# Reading a helical interface: a minibinder against a Paenibacillus GTPase segment

## The target and its site

The target was a Ni2+-binding GTPase from Paenibacillus; the sequence used may be only one domain of it. The structures were computed, and every verdict on binding was a prediction drawn from a modelled interface, not a laboratory measurement.

Target sequence: MSEHESEWKQRIAELEQDQKLTPEAREIMQHLLNEVERLTLQNKNLRRAALKSTKQDRMSTKLKDALYE

Starting minibinder, 88 residues: MEDKSEEEEEEQAYEIFIEIFLFAMLLDLLTEQILFLIIVIIIIFFGADGYSPKMIEILIEMYIFIFELRQEIILLKYFHKLLKKLKD

A model of the two together, with the target as the first chain:
């Protein structure tokens, strides 16, 4: 869920405000946040595709039953 | 005596095989956790170079979450392949 991402962004912002965030760590954290975003979207798309496949199979079977009694 | 020595060698070999087998099973079970633990130790070690404990904590949390997402994606891709196969 994006709830984790918001929490991490807030904690990173607090570290930056306190000047406890090195430039190297900021770059790493930004890279990790980008990866989280990318993987979350990929996960959502894959789940959507799986659901669509299941619905199409059910519709096809329903049509078959209507034709064959 | 010599028979006893040969029997002791067989028993020692059996114990060694059991230890190797248990270690291999333990290694399979902990491979993912050992990898995370090693990464955590490395991050803590580099934390002495100016990385705060709070910063390291966030890095560990994000890495674990990313790992879990990648595992789920692999399972979803495999599940999708199976659904396609069943359609054929």

The site lay on two target helices and the turn between them. The first helix offered His4, Trp8, Arg11, Ile12 and Leu15; the turn contributed Lys20, Leu21 and Thr22; the second ran from Glu24 to Asp57. A greasy strip (Met29, Leu32, Leu33, Val36, Leu39, Leu46) was flanked by charged and polar residues, among them Arg11, Glu35, Arg38, Asn43 and Arg47.

The binder met this surface almost entirely through its helix 2. Ile58, Met62, Phe65, Ile66, Leu69 and Ile73 covered the greasy strip. Glu57 and Glu61 paired with Arg11, Arg70 with Glu35, and Glu72 with Arg47. This starting design was the first reference.

## The tail of helix 2

Our calculations indicated that p.Leu83Ile was neutral toward complex formation with the target. Leu83, near the binder's C-terminus, had only grazed target Ser53, and Ile83 did the same. The two side chains are equally greasy and similar in size, which probably explains the small effect. The reference stayed as it was.

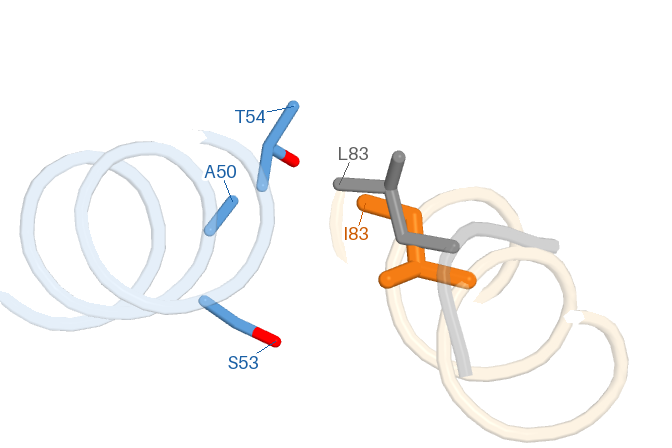
Close-up of p.Leu83Ile near target Ala50, Ser53 and Thr54, with the old side chain in gray, the new one in orange and the target's residues in blue. Only one of the repeated predictions is pictured each time, with dashes for its possible hydrogen bonds; only those that persist from model to model count as bonds in the text.

In the next round, p.Lys87Glu was tried; binding to the target held steady, per the model. The mutation reversed a charge one residue from the binder's end, but neither side chain had a lasting contact with the target. The modelled pose moved somewhat, without a clear gain or loss. The reference was kept.

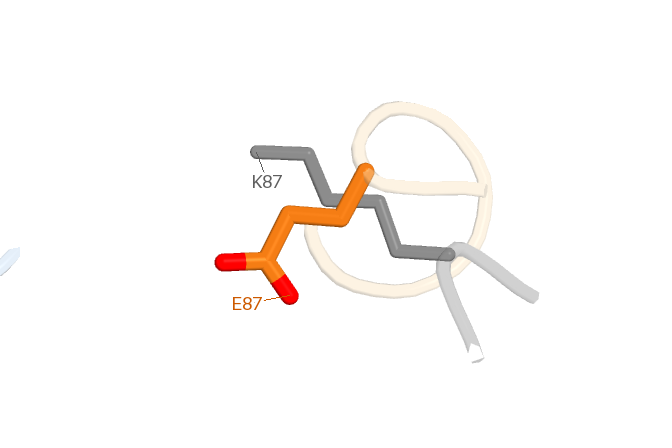
Close-up of p.Lys87Glu, with the old binder laid onto the new pose and no target residue close enough to be drawn.

## The middle of helix 2

Note on p.Met62Leu/p.Ile66Phe/p.Glu72Met/p.Ile73Asp: predicted binding went down. In the reference, Met62 sat among Trp8, Met29, Leu32 and Leu33, Ile66 lay along Leu32, Glu35, Val36 and Leu39, and Ile73 covered Leu39, Gln42, Asn43 and Leu46. Glu72 hydrogen-bonded to Asn43 and paired with Arg47. The variant's pose was too uncertain for its new contacts to be read, and with four mutations made together none could be singled out. The reference remained.

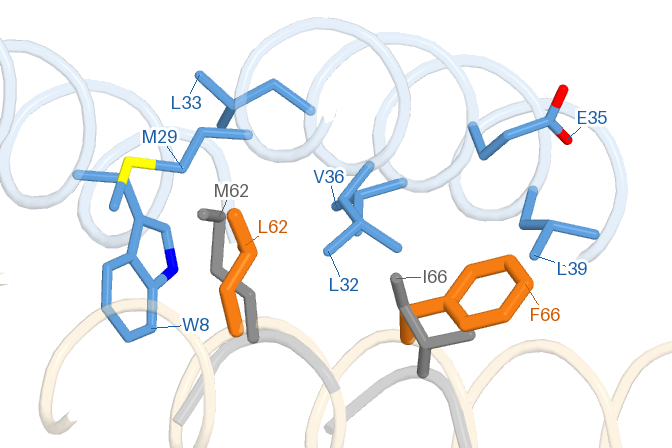
Close-up of p.Met62Leu and p.Ile66Phe beside target Trp8, Met29, Leu32, Leu33, Glu35, Val36 and Leu39.

Our calculations indicated that p.Glu72Pro disfavored complex formation with the target. Glu72 had held Asn43 and Arg47 from the middle of helix 2; the model gave no dependable placement for Pro72. Proline fits poorly inside a helix, so damage to the helix itself was a likely cause. The reference was unchanged.

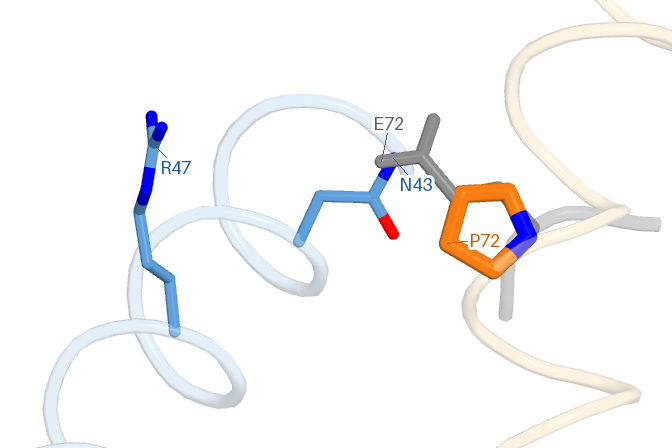
Close-up of p.Glu72Pro beside target Asn43 and Arg47.

## From the end of helix 1 to the tail

Next, p.Gly50Leu was tried; binding to the target held steady, per the model. Residue 50 closes helix 1, just before the loop that leads to helix 2. Neither glycine nor the much larger leucine found a lasting target partner, which fits the flat result. The reference was retained.

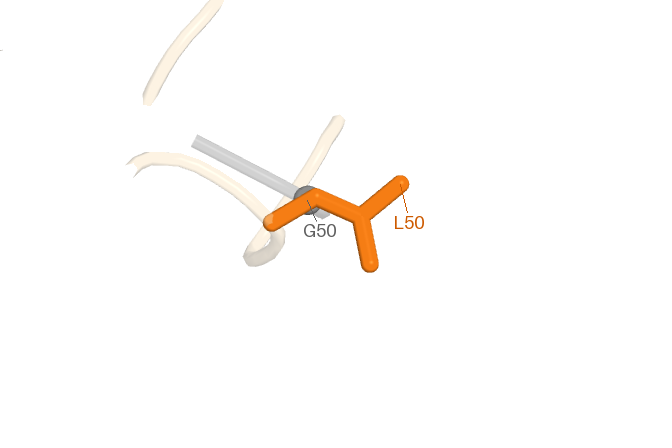
Close-up of p.Gly50Leu, where no target residue is close enough to be drawn.

Note on p.Glu61Ser/p.His80Leu/p.Leu82Ala/p.Lys87Asn: predicted binding stayed put. Ser61 kept the hydrogen bond to Trp8 but gave up the salt bridge with Arg11. Leu80 settled against Ala49 and Ala50, where His80 had only skimmed Ser53. Residues 82 and 87 had no lasting target contact before or after. The greasy contact gained at 80 may have offset the charge pair lost at 61, though the group cannot show this. The reference carried on.

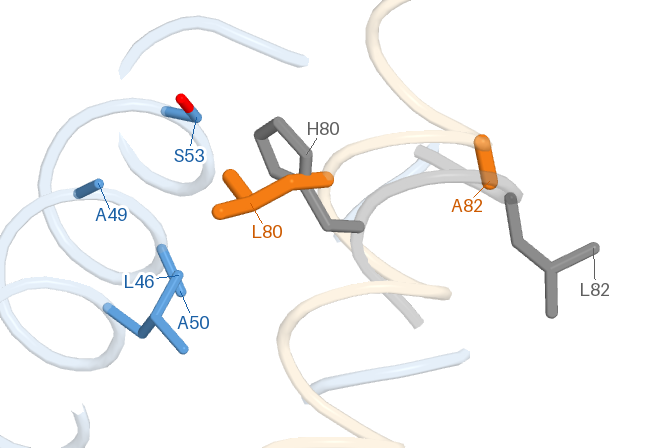
Close-up of p.His80Leu and p.Leu82Ala near target Leu46, Ala49, Ala50 and Ser53.

Our calculations indicated that p.Lys77Leu was neutral toward complex formation with the target. Lys77 had rested on Leu46 through the greasy part of its side chain, and Leu77 rested on the same residue. That shared contact probably accounts for the similar result. The reference did not change.

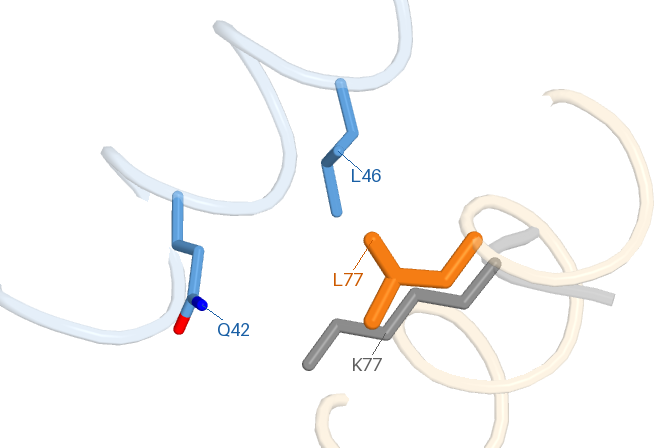
Close-up of p.Lys77Leu beside target Gln42 and Leu46.

## The turn at Thr22

In this round p.Met55Glu was tried; binding to the target rose by a large margin, per the model. Met55, at the start of helix 2, had nestled against Leu15, Leu21, Ala25 and Met29. Glu55 gave up Leu15 but kept the other three, and its side chain hydrogen-bonded to both the backbone and the side chain of Thr22. Elsewhere, binder Phe46 gained contact with Ile28. An acidic, polar side chain probably suited the turn because it could satisfy Thr22 while its carbon chain still covered greasy neighbors. This variant became the new reference.

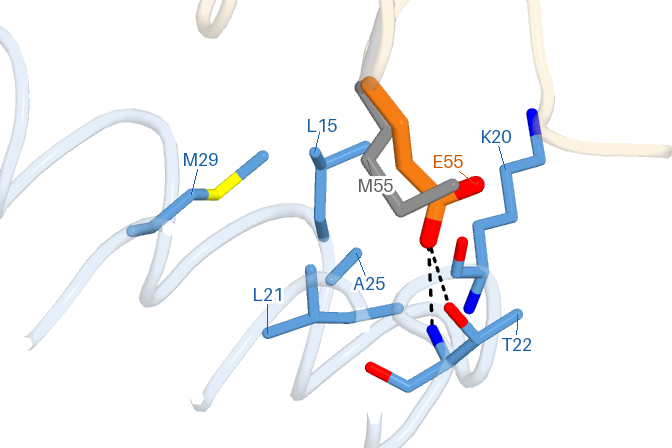
Close-up of p.Met55Glu beside target Leu15, Lys20, Leu21, Thr22, Ala25 and Met29.

## Helix 1 and the greasy strip

Note on p.Ala13Ile: predicted binding stayed put. Residue 13 lies in helix 1, and neither the small alanine nor the bulkier isoleucine made a lasting target contact. Added bulk there apparently had little to act on. The reference with Glu55 was kept.

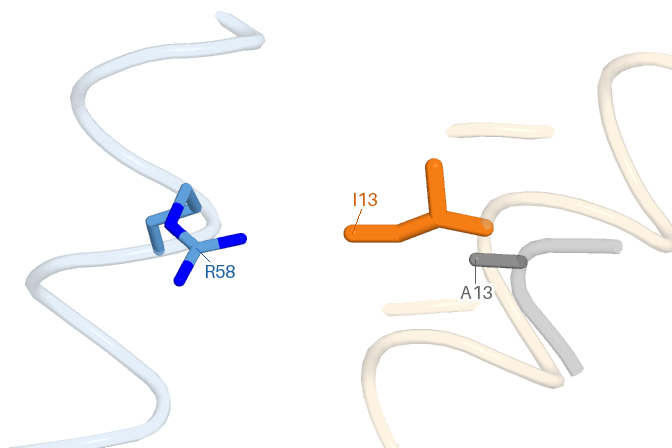
Close-up of p.Ala13Ile near target Arg58, with the old binder laid onto the new pose.

Our calculations indicated that p.Phe17Asn/p.Leu59Ile/p.Met62Ile/p.Ile73Lys favored complex formation with the target, a plain gain. Residue 17, in helix 1, touched nothing on the target in either form. Ile59 kept Leu59's contacts with Ile28 and Met29, while Ile62 kept Trp8, Leu32 and Leu33 but released Met29. Lys73 exchanged Ile73's greasy contacts for a hydrogen bond to Gln42, despite sitting near the like-charged Arg38. The strip thus stayed covered while a polar link appeared at its edge, a plausible but unproven reason, since the four mutations came together. All four were carried into the new reference.

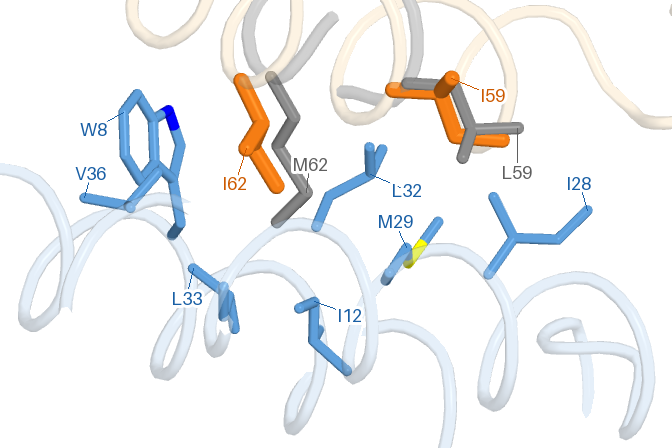
Close-up of p.Met62Ile and p.Leu59Ile among target Trp8, Ile12, Ile28, Met29, Leu32, Leu33 and Val36.

## Both ends of helix 2

Next, p.Leu86Met was tried; binding to the target held steady, per the model. Both side chains are greasy, and neither formed a lasting contact from this position near the C-terminus. The reference stood.

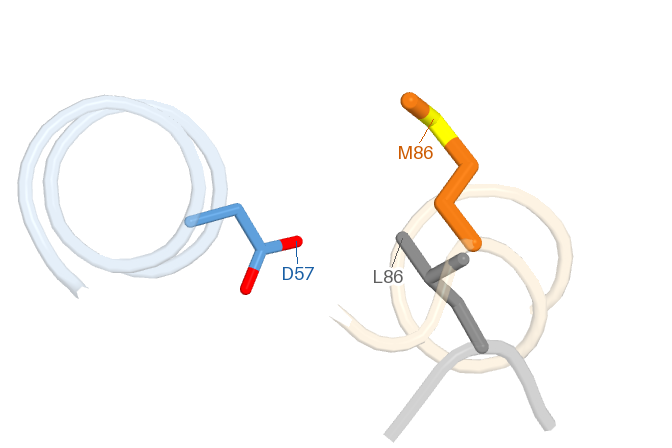
Close-up of p.Leu86Met near target Asp57.

Note on p.Glu10Leu/p.Glu61Val/p.Glu72Leu/p.Lys73Thr: predicted binding went down sharply. Glu10, in helix 1, had no target contact to lose. Glu61 had joined Trp8 and Arg11, Glu72 had joined Asn43 and Arg47, and Lys73 had reached Gln42. No reliable pose replaced these. Valine's side chain cannot hydrogen-bond to Trp8 as Glu61 and Ser61 did, which may have contributed, but the round did not separate the four. The reference was untouched.

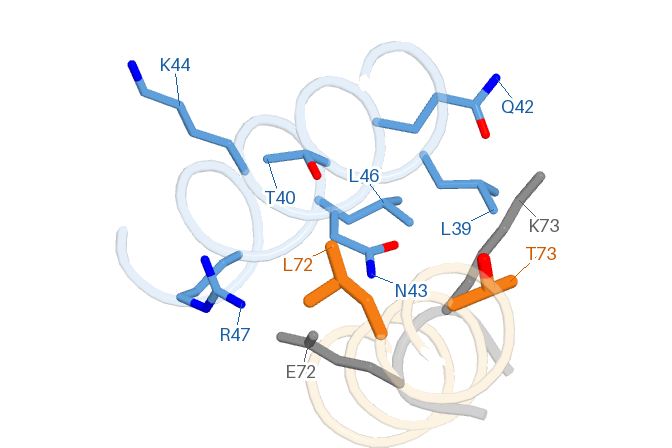
Close-up of p.Lys73Thr and p.Glu72Leu, laid onto the earlier design's pose, near target Leu39, Thr40, Gln42, Asn43, Lys44, Leu46 and Arg47.

Our calculations indicated that p.Phe79Ile was neutral toward complex formation with the target. Phe79 had leaned on Ala50, and the smaller Ile79 only brushed it, while neighboring Leu83 picked up Ser53. That new contact may have made up the difference. The reference was not replaced.

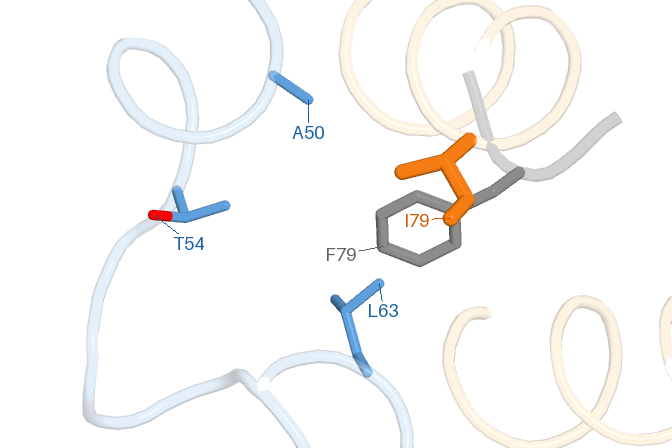
Close-up of p.Phe79Ile near target Ala50, Thr54 and Leu63.

The same position was then changed differently: p.Phe79Asn was tried; binding to the target held steady, per the model. Asn79 is polar and smaller than phenylalanine, and it too only brushed Ala50. The original contact, with a single small alanine, was probably worth little. The reference remained in place.

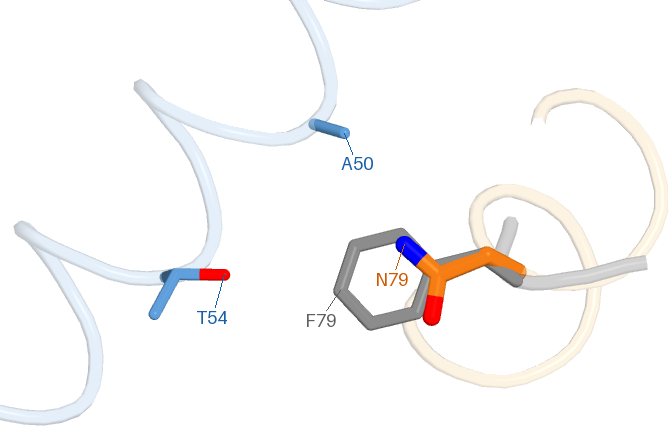
Close-up of p.Phe79Asn near target Ala50 and Thr54.

## Arg11 and the Asn43 region

Note on p.Glu57Ala/p.Glu61Val/p.Phe65Ile/p.Lys73Arg: predicted binding went down sharply. Glu57 and Glu61 had both paired with Arg11, Phe65 had covered His4, Trp8 and Val36, and Lys73 had bonded to Gln42. The variant had no trustworthy pose. Removing both acids facing Arg11 left its positive charge without those partners, a likely contributor, though not one the group could isolate. The reference was kept.

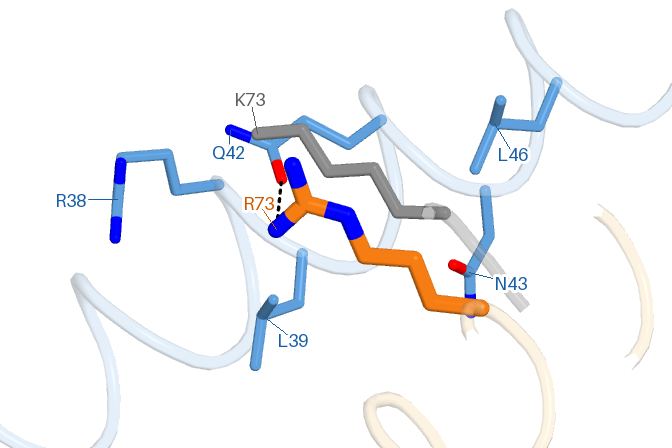
Close-up of p.Lys73Arg near target Arg38, Leu39, Gln42, Asn43 and Leu46.

Our calculations indicated that p.Glu72Lys favored complex formation with the target, again a plain gain. Glu72 had hydrogen-bonded to Asn43 and formed a salt bridge with Arg47; Lys72 merely brushed Asn43. On charge alone, lysine near Arg47 looks like a poor exchange, so the listed contacts do not explain the result. Lys72 entered the new reference.

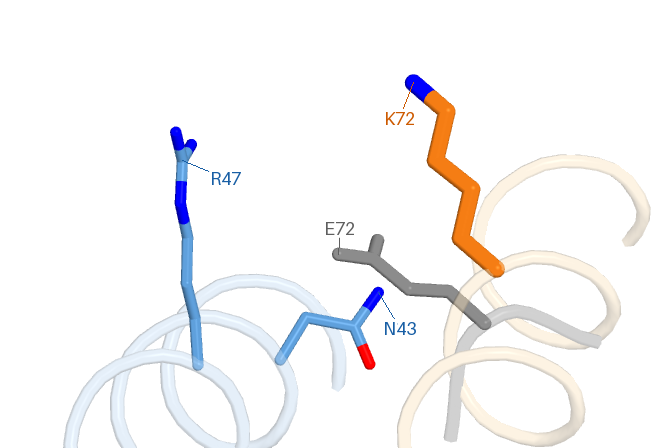
Close-up of p.Glu72Lys beside target Asn43 and Arg47.

Next, p.Lys73Leu was tried; binding to the target dropped, per the model. Leu73 lay against Gln42 and Asn43, but its greasy side chain could not keep Lys73's hydrogen bond to Gln42, and nearby Leu76 lost Asn43. The lost polar link probably outweighed the added greasy contact. The reference kept Lys73.

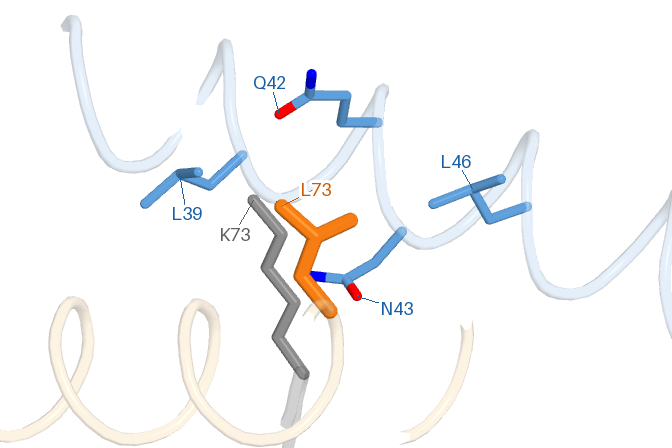
Close-up of p.Lys73Leu beside target Leu39, Gln42, Asn43 and Leu46.

The overall best was therefore the reference carrying p.Phe17Asn/p.Met55Glu/p.Leu59Ile/p.Met62Ile/p.Glu72Lys/p.Ile73Lys, predicted to be far better than the starting design.

Final design: MEDKSEEEEEEQAYEINIEIFLFAMLLDLLTEQILFLIIVIIIIFFGADGYSPKEIEIIIEIYIFIFELRQKKILLKYFHKLLKKLKD

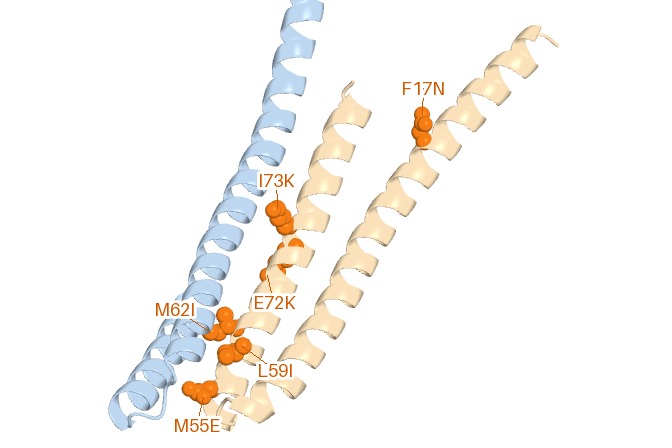
The whole final complex, with the target in pale blue, the binder in pale orange and the side chains that differ from the start as orange spheres.

## What this target wants from a binder

The predictions favored one helix laid along the target's greasy strip, with polar and charged groups at its edges. Ile58, Ile59, Ile62, Phe65, Ile66 and Leu69 carried the strip in the final model. Isoleucine at 59 and 62 arrived within a favorable group, so its separate value is unknown; Phe66 and Ile65 appeared only in unfavorable groups.

The clearest single lesson was at residue 55, where glutamate, able to bond to Thr22 and still cover Leu21, Ala25 and Met29, was strongly preferred to methionine. At 73, lysine was favored over leucine, in keeping with its bond to Gln42. At 72, lysine was favored over glutamate for reasons the contacts leave open, and proline is best avoided.

Near Arg11, the predictions favor keeping acids at 57 and 61. Serine at 61 was tolerated within one group, but both groups with valine there fared much worse. Arg70, paired with Glu35, was never varied, so its importance is only inferred.

Changes at 13 and 50 in helix 1, and at 77, 79, 83, 86 and 87 toward the tail, made little predicted difference. Those positions offer freedom for other design needs, but little leverage on predicted binding.